Scientist: The target is an acyl carrier protein from Actinomycetes: MPTERVLVDEEILSRLLDIAYDVLGIECDPQGNFFEYGDSLAATQMCSLATNRHGWNITARDVFAWESFTLLAGAIERDEAEREALERKRET

The starting antibody Fv, numbered sequentially along each chain, is: VH: QVQLVQSGAEVKKPGASVKVSCKASGYTFTDSLINWMRQAPGQGLEWMGWINPGTRVKTYADKFQGRVTFTLDTSISTAYMELSRLRSDDTAVYYCAREPLVTTERGLNYWGQGTLVTVSS VL: DVVMTQSPLSLPVTLGQPASISCRSSQSLDDNIGNTYLHWYLQKPGQSPQLLIYLVSNRASGVPDRFSGSGSGTDFTLKISRVEAEDVGVYYCMQSNGFPNTFGQGTKLEIK

Predicted starting complex, target first:
Amino acid sequence: MPTERVLVDEEILSRLLDIAYDVLGIECDPQGNFFEYGDSLAATQMCSLATNRHGWNITARDVFAWESFTLLAGAIERDEAEREALERKRET
Amino acid sequence: QVQLVQSGAEVKKPGASVKVSCKASGYTFTDSLINWMRQAPGQGLEWMGWINPGTRVKTYADKFQGRVTFTLDTSISTAYMELSRLRSDDTAVYYCAREPLVTTERGLNYWGQGTLVTVSS
Amino acid sequence: DVVMTQSPLSLPVTLGQPASISCRSSQSLDDNIGNTYLHWYLQKPGQSPQLLIYLVSNRASGVPDRFSGSGSGTDFTLKISRVEAEDVGVYYCMQSNGFPNTFGQGTKLEIK
């Protein structure tokens, strides 16, 4: 239920920040730009963990294009919703 | 349904500028990149760059750096491409296309109808 | 720039026969996590390009199963198992791994 559940966007953001911590060893500002903290190799490592843990097929280019963890998390949420809607359409 | 509707054909003289609009509907405008391409008559496709309406981050192909500008009006879900100092070899059909983040049909999954820009003296 | 080289550039095909289009990139299109950023587009006469295949082998919505894509690294192939009249047009491969994004030259498929 939406009123008594953690919002999906907040959960996705928390998972991204956990991944960033695992890669960088620091707690990043959710509004911060990843590249203020890490380089393209670190961004690639973050994307690998995102795919392995959560099935998010994001790339270092996406991290650059979306700038902040909050904005990237929102983009992931909406993109997953669109993918799931398309998959339901295919199964029917 | 996703739709990208572009502004109409334009005829310009060398040295002028052109601004092509691309109005998006059927999806959240700020959740996908807008890419710009062109196609000279009888020729192949050429990528010009992209803009992220959600962040305003943008990238231009080196060939167009200094002559092209991507802008937005998010209140009407519209992207713009302006090309300045036009010359005859800029004559082409210009396209906008949606590029979603990762999960569905990665790639340029919806294209505008194209805008013919003719540059002649 | 990543150069995308298509062959053939002109492909006359008899209706009902298979067709194959090659696309080769000047550098690998694989990323570190196993994605390969190669896409195929069809531009039918008088129309905007349309997405056929994304990430090497995934058919876009509404694309018939006679279209298939394959390949990895630098060598990619689009196959049409049985060409139909509606398949006429110019086929482009495109890479979105390297900057700038680049298209192949196009392969014009015609019914002979």

Where do they meet?

Colleague: Every structure and outcome here comes from computation, with no laboratory measurement behind it. The site spans the target's N57–T59 loop and helical residues R61, D62, F64–W66 and A75–D79. Heavy-chain CDR-H2 covers the hydrophobic F64–W66 patch, CDR-H3 reaches the charged R61, D62 and D79, and light-chain CDR-L1 meets target S48 and T59. Each mutant is compared with the incumbent, the best design so far.

Scientist: What does heavy-chain V102→N do in CDR-H3?

Colleague: The modelled interaction gets much weaker. Valine rests against target N57 and I58, while the mutant cannot be placed reliably. A polar amide probably suits that partly hydrophobic spot poorly.

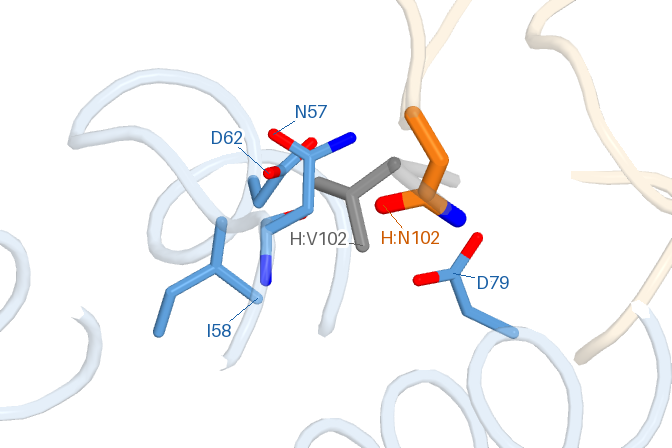
Heavy-chain V102→N, with the old side chain gray, the new one orange, and target N57, I58, D62 and D79 blue. Throughout, dashed lines are the polar contacts of just the one model drawn; only those that persist from model to model count as bonds in the text.

Scientist: And nearby heavy-chain T104→P?

Colleague: It comes out far behind in the prediction. Threonine touches target E82 and R83; with proline, no dependable arrangement emerges. Proline restricts the backbone and may distort the loop.

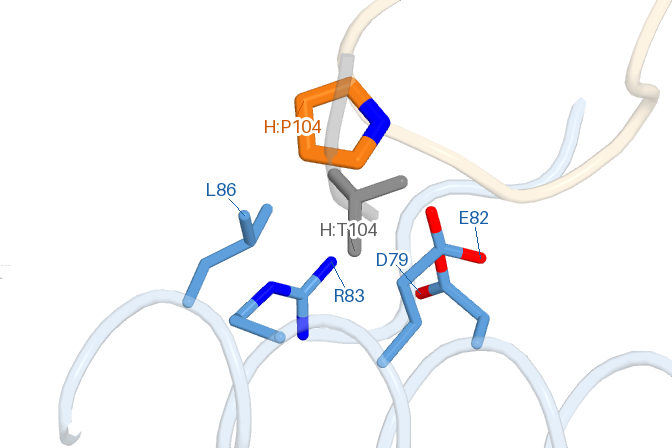
Heavy-chain T104→P beside target D79, E82 and R83.

Scientist: What about heavy-chain V57→Y with R106→G?

Colleague: That mutant scores far below the incumbent. In CDR-H2, V57 contacts target F64, A65 and E67, while R106 in CDR-H3 forms a salt bridge with target D62. Crowding or the lost charge could matter, but the new geometry is uncertain.

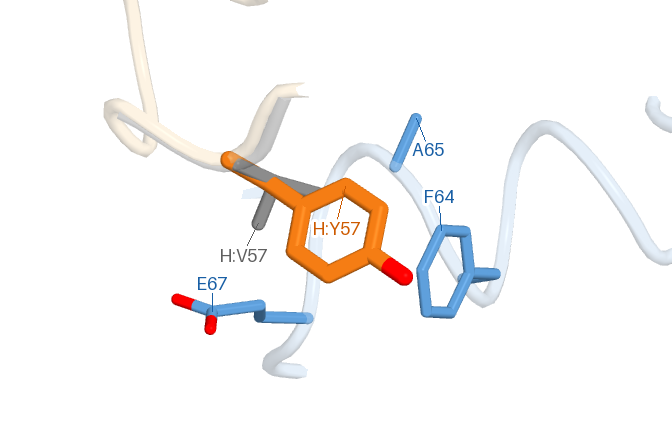
Heavy-chain V57→Y, laid onto the earlier pose, near target F64, A65 and E67.

Scientist: Heavy-chain L33→E in CDR-H1, with T59→V in CDR-H2?

Colleague: Together they are predicted to impair binding. Originally L33 grazes target R61 and A65, and heavy-chain T59 grazes target F64. Such faint contacts, with no trustworthy mutant complex, leave the loss unexplained.

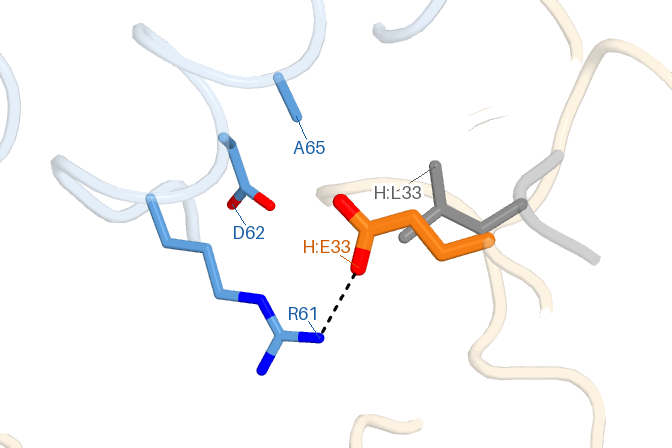
Heavy-chain L33→E near target R61, D62 and A65.

Scientist: How about heavy-chain L33→D with T103→E?

Colleague: The modelled interaction weakens sharply. T103 in CDR-H3 hydrogen-bonds to target D79 and touches E80. The mutant's placement is unresolved, but adding acids near this acidic surface may cause repulsion. Neither edit can be blamed alone.

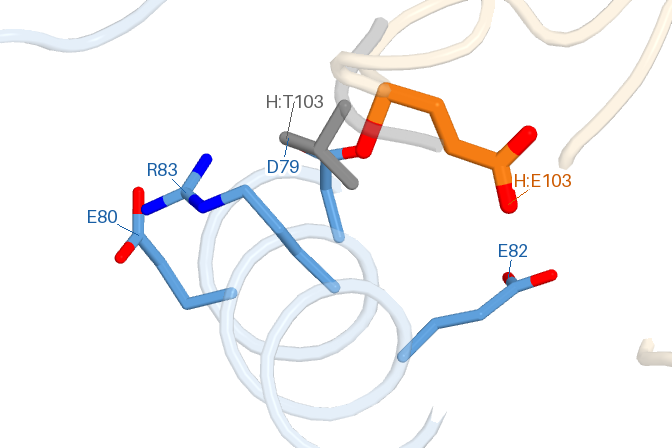
Heavy-chain T103→E among target D79, E80, E82 and R83.

Scientist: And heavy-chain T103→N alone?

Colleague: It scores about level, so the start remains the incumbent. Asparagine keeps a backbone hydrogen bond to target D79 and loses threonine's other contacts, while heavy-chain V102 trades target N57 for I76. Those threonine contacts appear dispensable.

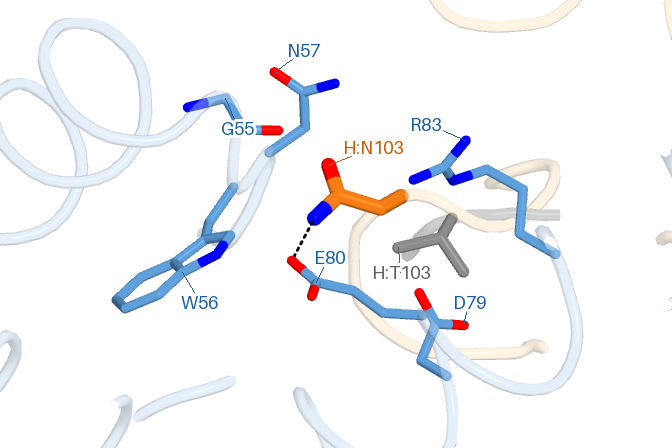
Heavy-chain T103→N with target N57, D79 and E80.

Scientist: What happens with heavy-chain L101→Y in the same loop?

Colleague: It falls behind in the prediction. Leucine nestles among target D62, W66, A75, I76 and D79. Tyrosine may be too bulky there, though no reliable structure confirms it.

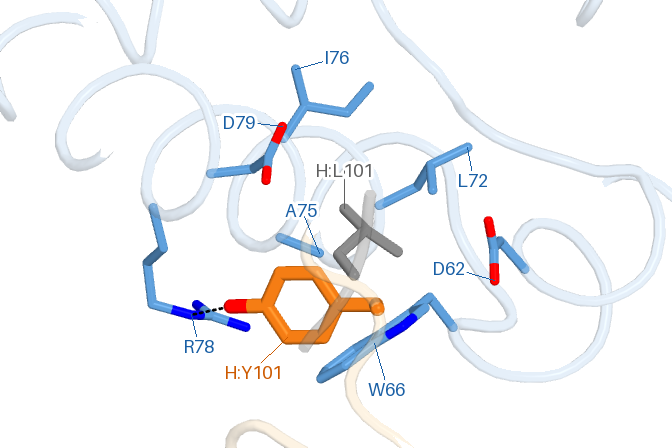
Heavy-chain L101→Y amid target D62, W66, A75, I76 and D79.

Scientist: What of light-chain I33→N in CDR-L1 with N101→D in CDR-L3?

Colleague: The modelled interaction gets stronger, and this mutant becomes the incumbent. Light-chain N33 keeps contact with target S48 but loses T51. Light-chain D101 forms a salt bridge with target R61, which asparagine only brushes. That pairing is a plausible cause, although the edits come together and heavy-chain R106 also gains a hydrogen bond to the target's N57 backbone.

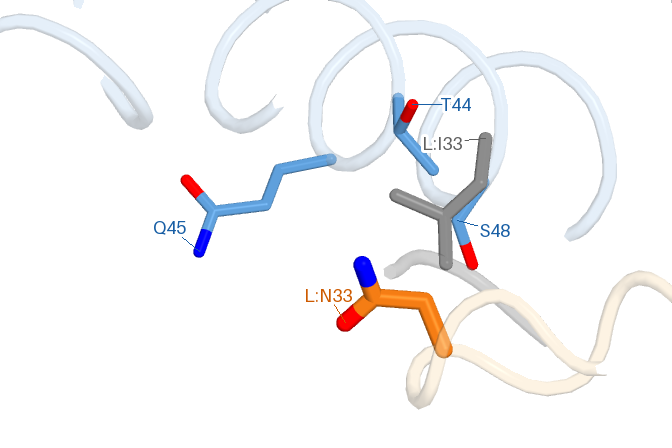
Light-chain I33→N, with the old binder laid onto the new pose, near target T44, Q45 and S48.

Scientist: Heavy-chain L101→M with T104→D?

Colleague: The prediction is essentially unchanged, and the incumbent stays. Methionine keeps target D62 and A75, exchanging I58 and I76 for W66. Aspartate loses the hydrogen bonds that T104 now makes to target D79. Both edits may be tolerated, or their effects may cancel.

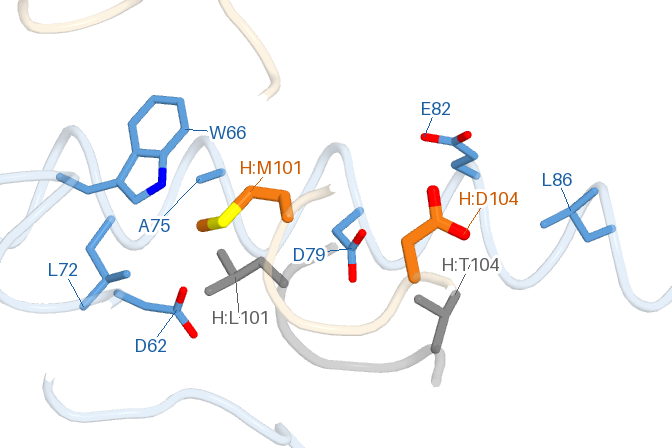
Heavy-chain L101→M and T104→D with target D62, W66, A75 and D79.

Scientist: And heavy-chain E99→T with light-chain N35→H?

Colleague: The pair scores below the incumbent. In CDR-L1, histidine draws closer to target T51 and hydrogen-bonds to target N57, but in CDR-H3, threonine gives up the salt bridge to target R61. That loss seems to outweigh the added contacts.

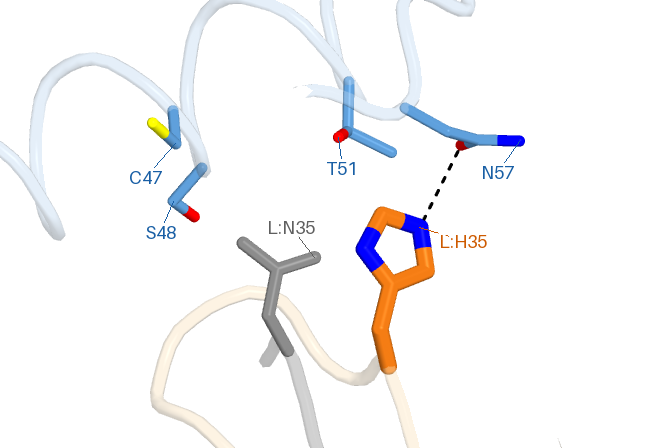
Light-chain N35→H beside target S48, T51 and N57.

Scientist: What does light-chain D101→K do?

Colleague: It is predicted to impair binding severely. Aspartate pairs with target R61, whereas lysine would bring a like charge, and the complex no longer settles convincingly. This single edit supports a preference for negative charge here.

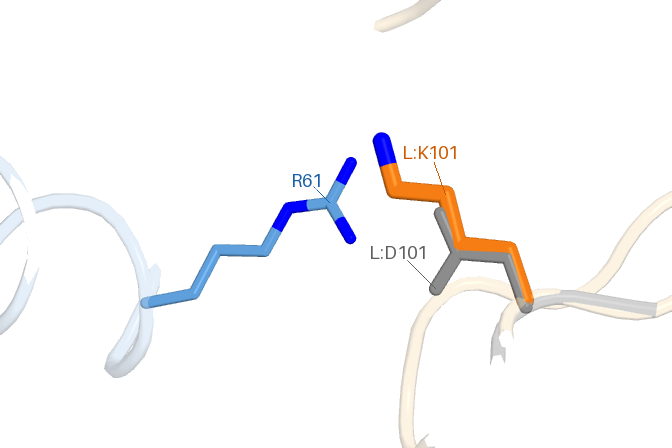
Light-chain D101→K, laid onto the earlier pose, beside target R61.

Scientist: Heavy-chain T55→Y with R98→N?

Colleague: They come out far behind in the prediction. T55 in CDR-H2 hydrogen-bonds to the target's A65 backbone and touches W66, while R98 in CDR-H3 pairs with target E82. Either interaction could be the costly loss; the mutant's structure is too uncertain to say.

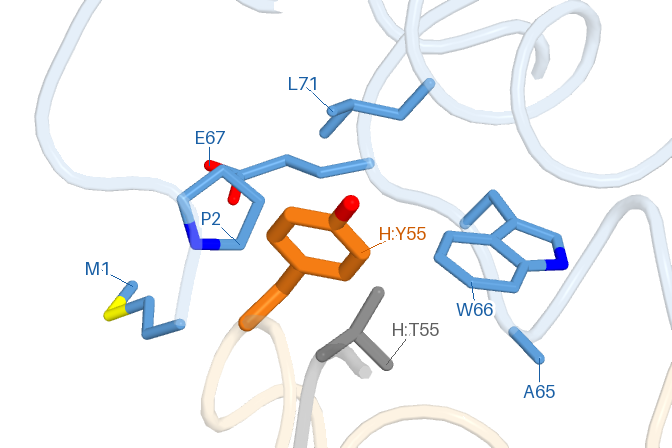
Heavy-chain T55→Y near target A65, W66 and E67.

Scientist: How about heavy-chain N52→P with R106→Y?

Colleague: The modelled interaction gets far weaker. N52 in CDR-H2 hydrogen-bonds to the target's A65 backbone, and R106 holds target N57 and D62. Proline cannot donate a hydrogen bond and tyrosine lacks the charge, but without a credible pose these remain inferences.

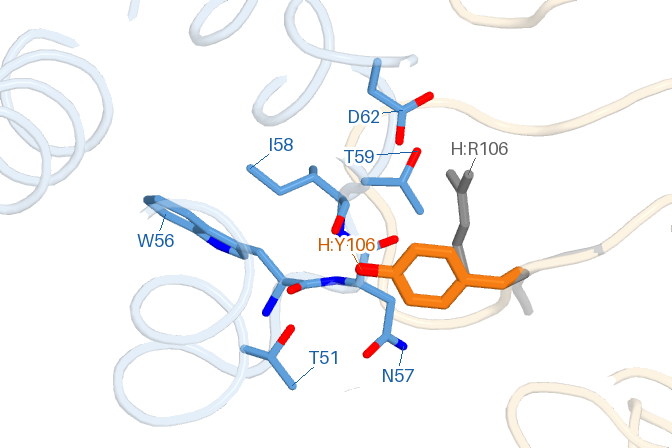
Heavy-chain R106→Y, laid onto the earlier pose, near target N57, T59 and D62.

Scientist: And heavy-chain N52→F with L101→P?

Colleague: This mutant scores below the incumbent. Phenylalanine lies against target A65 and W66 without asparagine's hydrogen bond. Proline touches only target W66, giving up I58, D62, A75 and I76. Contacts with target R78, D79 and E82 also drop away, suggesting a wider shift.

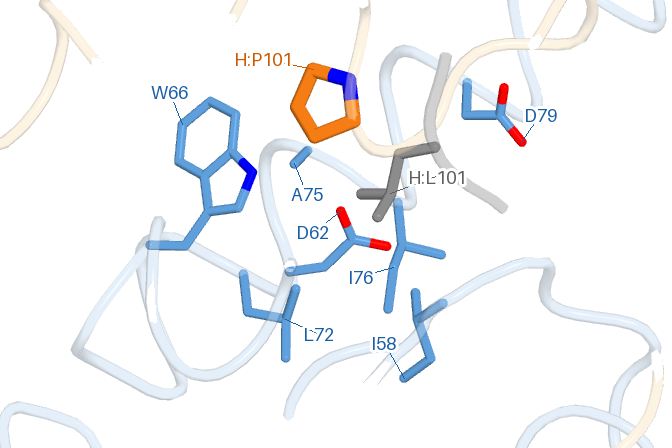
Heavy-chain L101→P with target I58, D62, W66, A75 and I76.

Scientist: What about heavy-chain R106→S with light-chain Y37→F?

Colleague: They are predicted to improve binding, and both carry forward. Serine loses arginine's bonds to target N57 and D62, while phenylalanine in CDR-L1 rests on target T59 as tyrosine does. Heavy-chain V102 trades target D79 for N57. These contacts do not readily explain the gain.

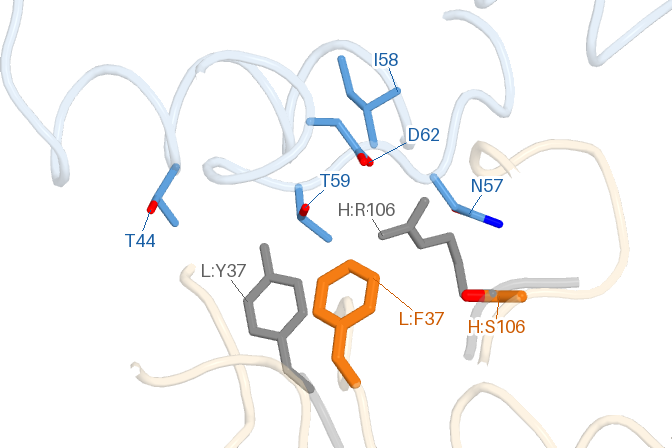
Light-chain Y37→F and heavy-chain R106→S near target N57, T59 and D62.

Scientist: Heavy-chain N52→H?

Colleague: It comes out ahead in the prediction and becomes the incumbent. Histidine lies against target A65 and W66, dropping the hydrogen bond to A65. Elsewhere, heavy-chain V102 gains a backbone hydrogen bond to target D62, while heavy-chain R98 loses target E82, and heavy-chain N35 and W50 lose contacts with target R61. A compact ring may fit the patch better, though the rearrangement could also contribute.

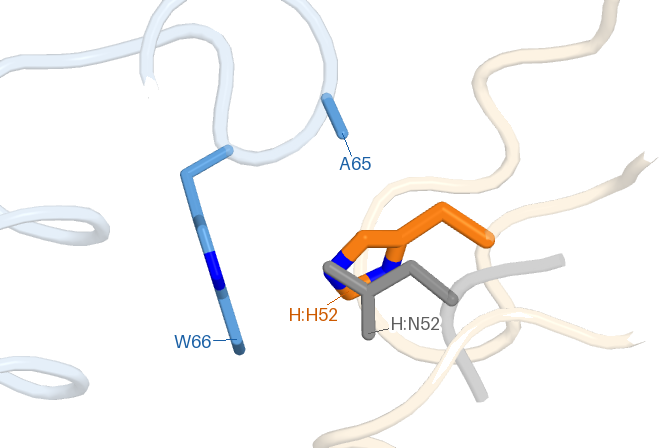
Heavy-chain N52→H beside target A65 and W66.

Scientist: What does the reversal, heavy-chain S106→R, do?

Colleague: It scores above the incumbent and is kept. Serine has no lasting contact, whereas arginine regains the salt bridge to target D62 and the hydrogen bond to the N57 backbone. The earlier paired gain may therefore come from light-chain Y37→F, although heavy-chain H52 now changes the context.

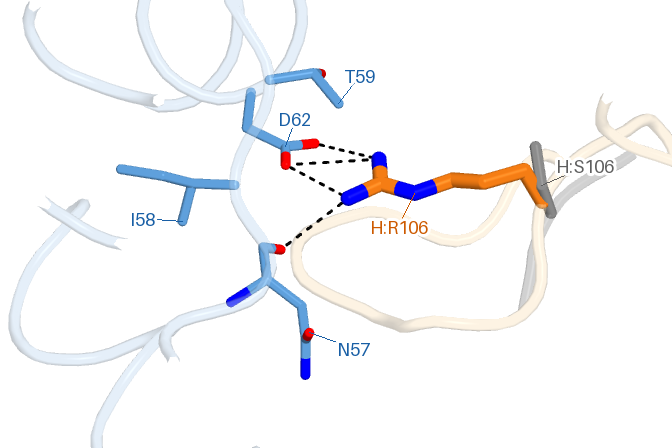
Heavy-chain S106→R with target N57, I58, T59 and D62.

Scientist: And heavy-chain L101→H?

Colleague: The modelled interaction gets much weaker. Leucine touches target D62; histidine adds a hydrogen bond to it and reaches target W66. Meanwhile heavy-chain D31 and E99 lose close contact with target W66 and R61, respectively. The contacts hardly explain so large a drop, but burying a polar ring may be costly.

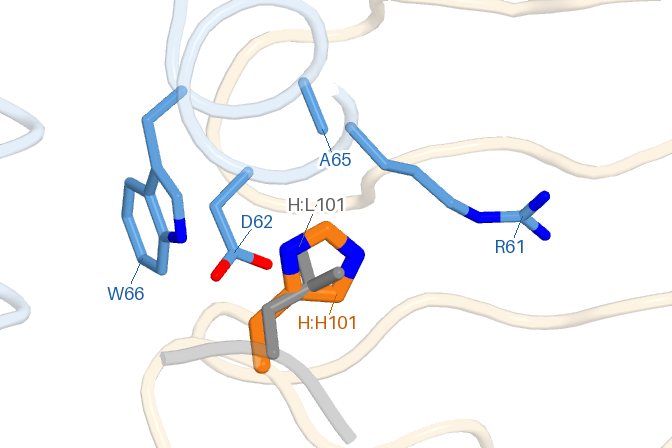
Heavy-chain L101→H near target R61, D62 and W66.

Scientist: Which design ranks highest overall?

Colleague: The one carrying heavy-chain N52→H and light-chain I33→N, Y37→F and N101→D, with heavy-chain R106 restored. It scores far above the start, with a confidently predicted interface: VH: QVQLVQSGAEVKKPGASVKVSCKASGYTFTDSLINWMRQAPGQGLEWMGWIHPGTRVKTYADKFQGRVTFTLDTSISTAYMELSRLRSDDTAVYYCAREPLVTTERGLNYWGQGTLVTVSS VL: DVVMTQSPLSLPVTLGQPASISCRSSQSLDDNNGNTFLHWYLQKPGQSPQLLIYLVSNRASGVPDRFSGSGSGTDFTLKISRVEAEDVGVYYCMQSNGFPDTFGQGTKLEIK

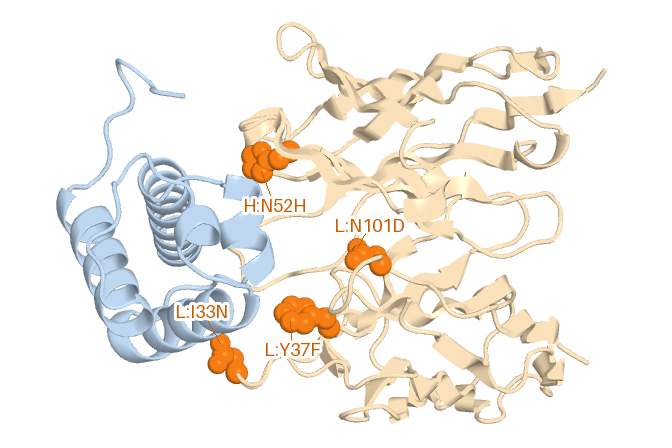
The whole final complex, with the target pale blue, the binder pale orange, and side chains that differ from the start as orange spheres.

Scientist: So what does this target want from a binder?

Colleague: The predictions favor complementary charges at the centre: acids at heavy-chain 99 and light-chain 101 for target R61, and arginine at heavy-chain 106 for target D62. Over target F64–W66, they favor histidine at heavy-chain 52, alongside the retained W50, T55 and V57. Heavy-chain 101 and 102 appear to suit aliphatic side chains, with V102 meeting target I58, A75 and I76. Light-chain N33 hydrogen-bonds to target S48 and light-chain F37 covers target T59, though neither edit is assessed alone.

The predictions disfavor lysine facing target R61, tyrosine or histidine at heavy-chain 101, asparagine at 102 and proline at 104. Mutants with acids at heavy-chain 33, or tyrosine at 55 or 57, also fall behind, though each carries a second edit. An added hydrogen bond alone does not ensure stronger predicted binding.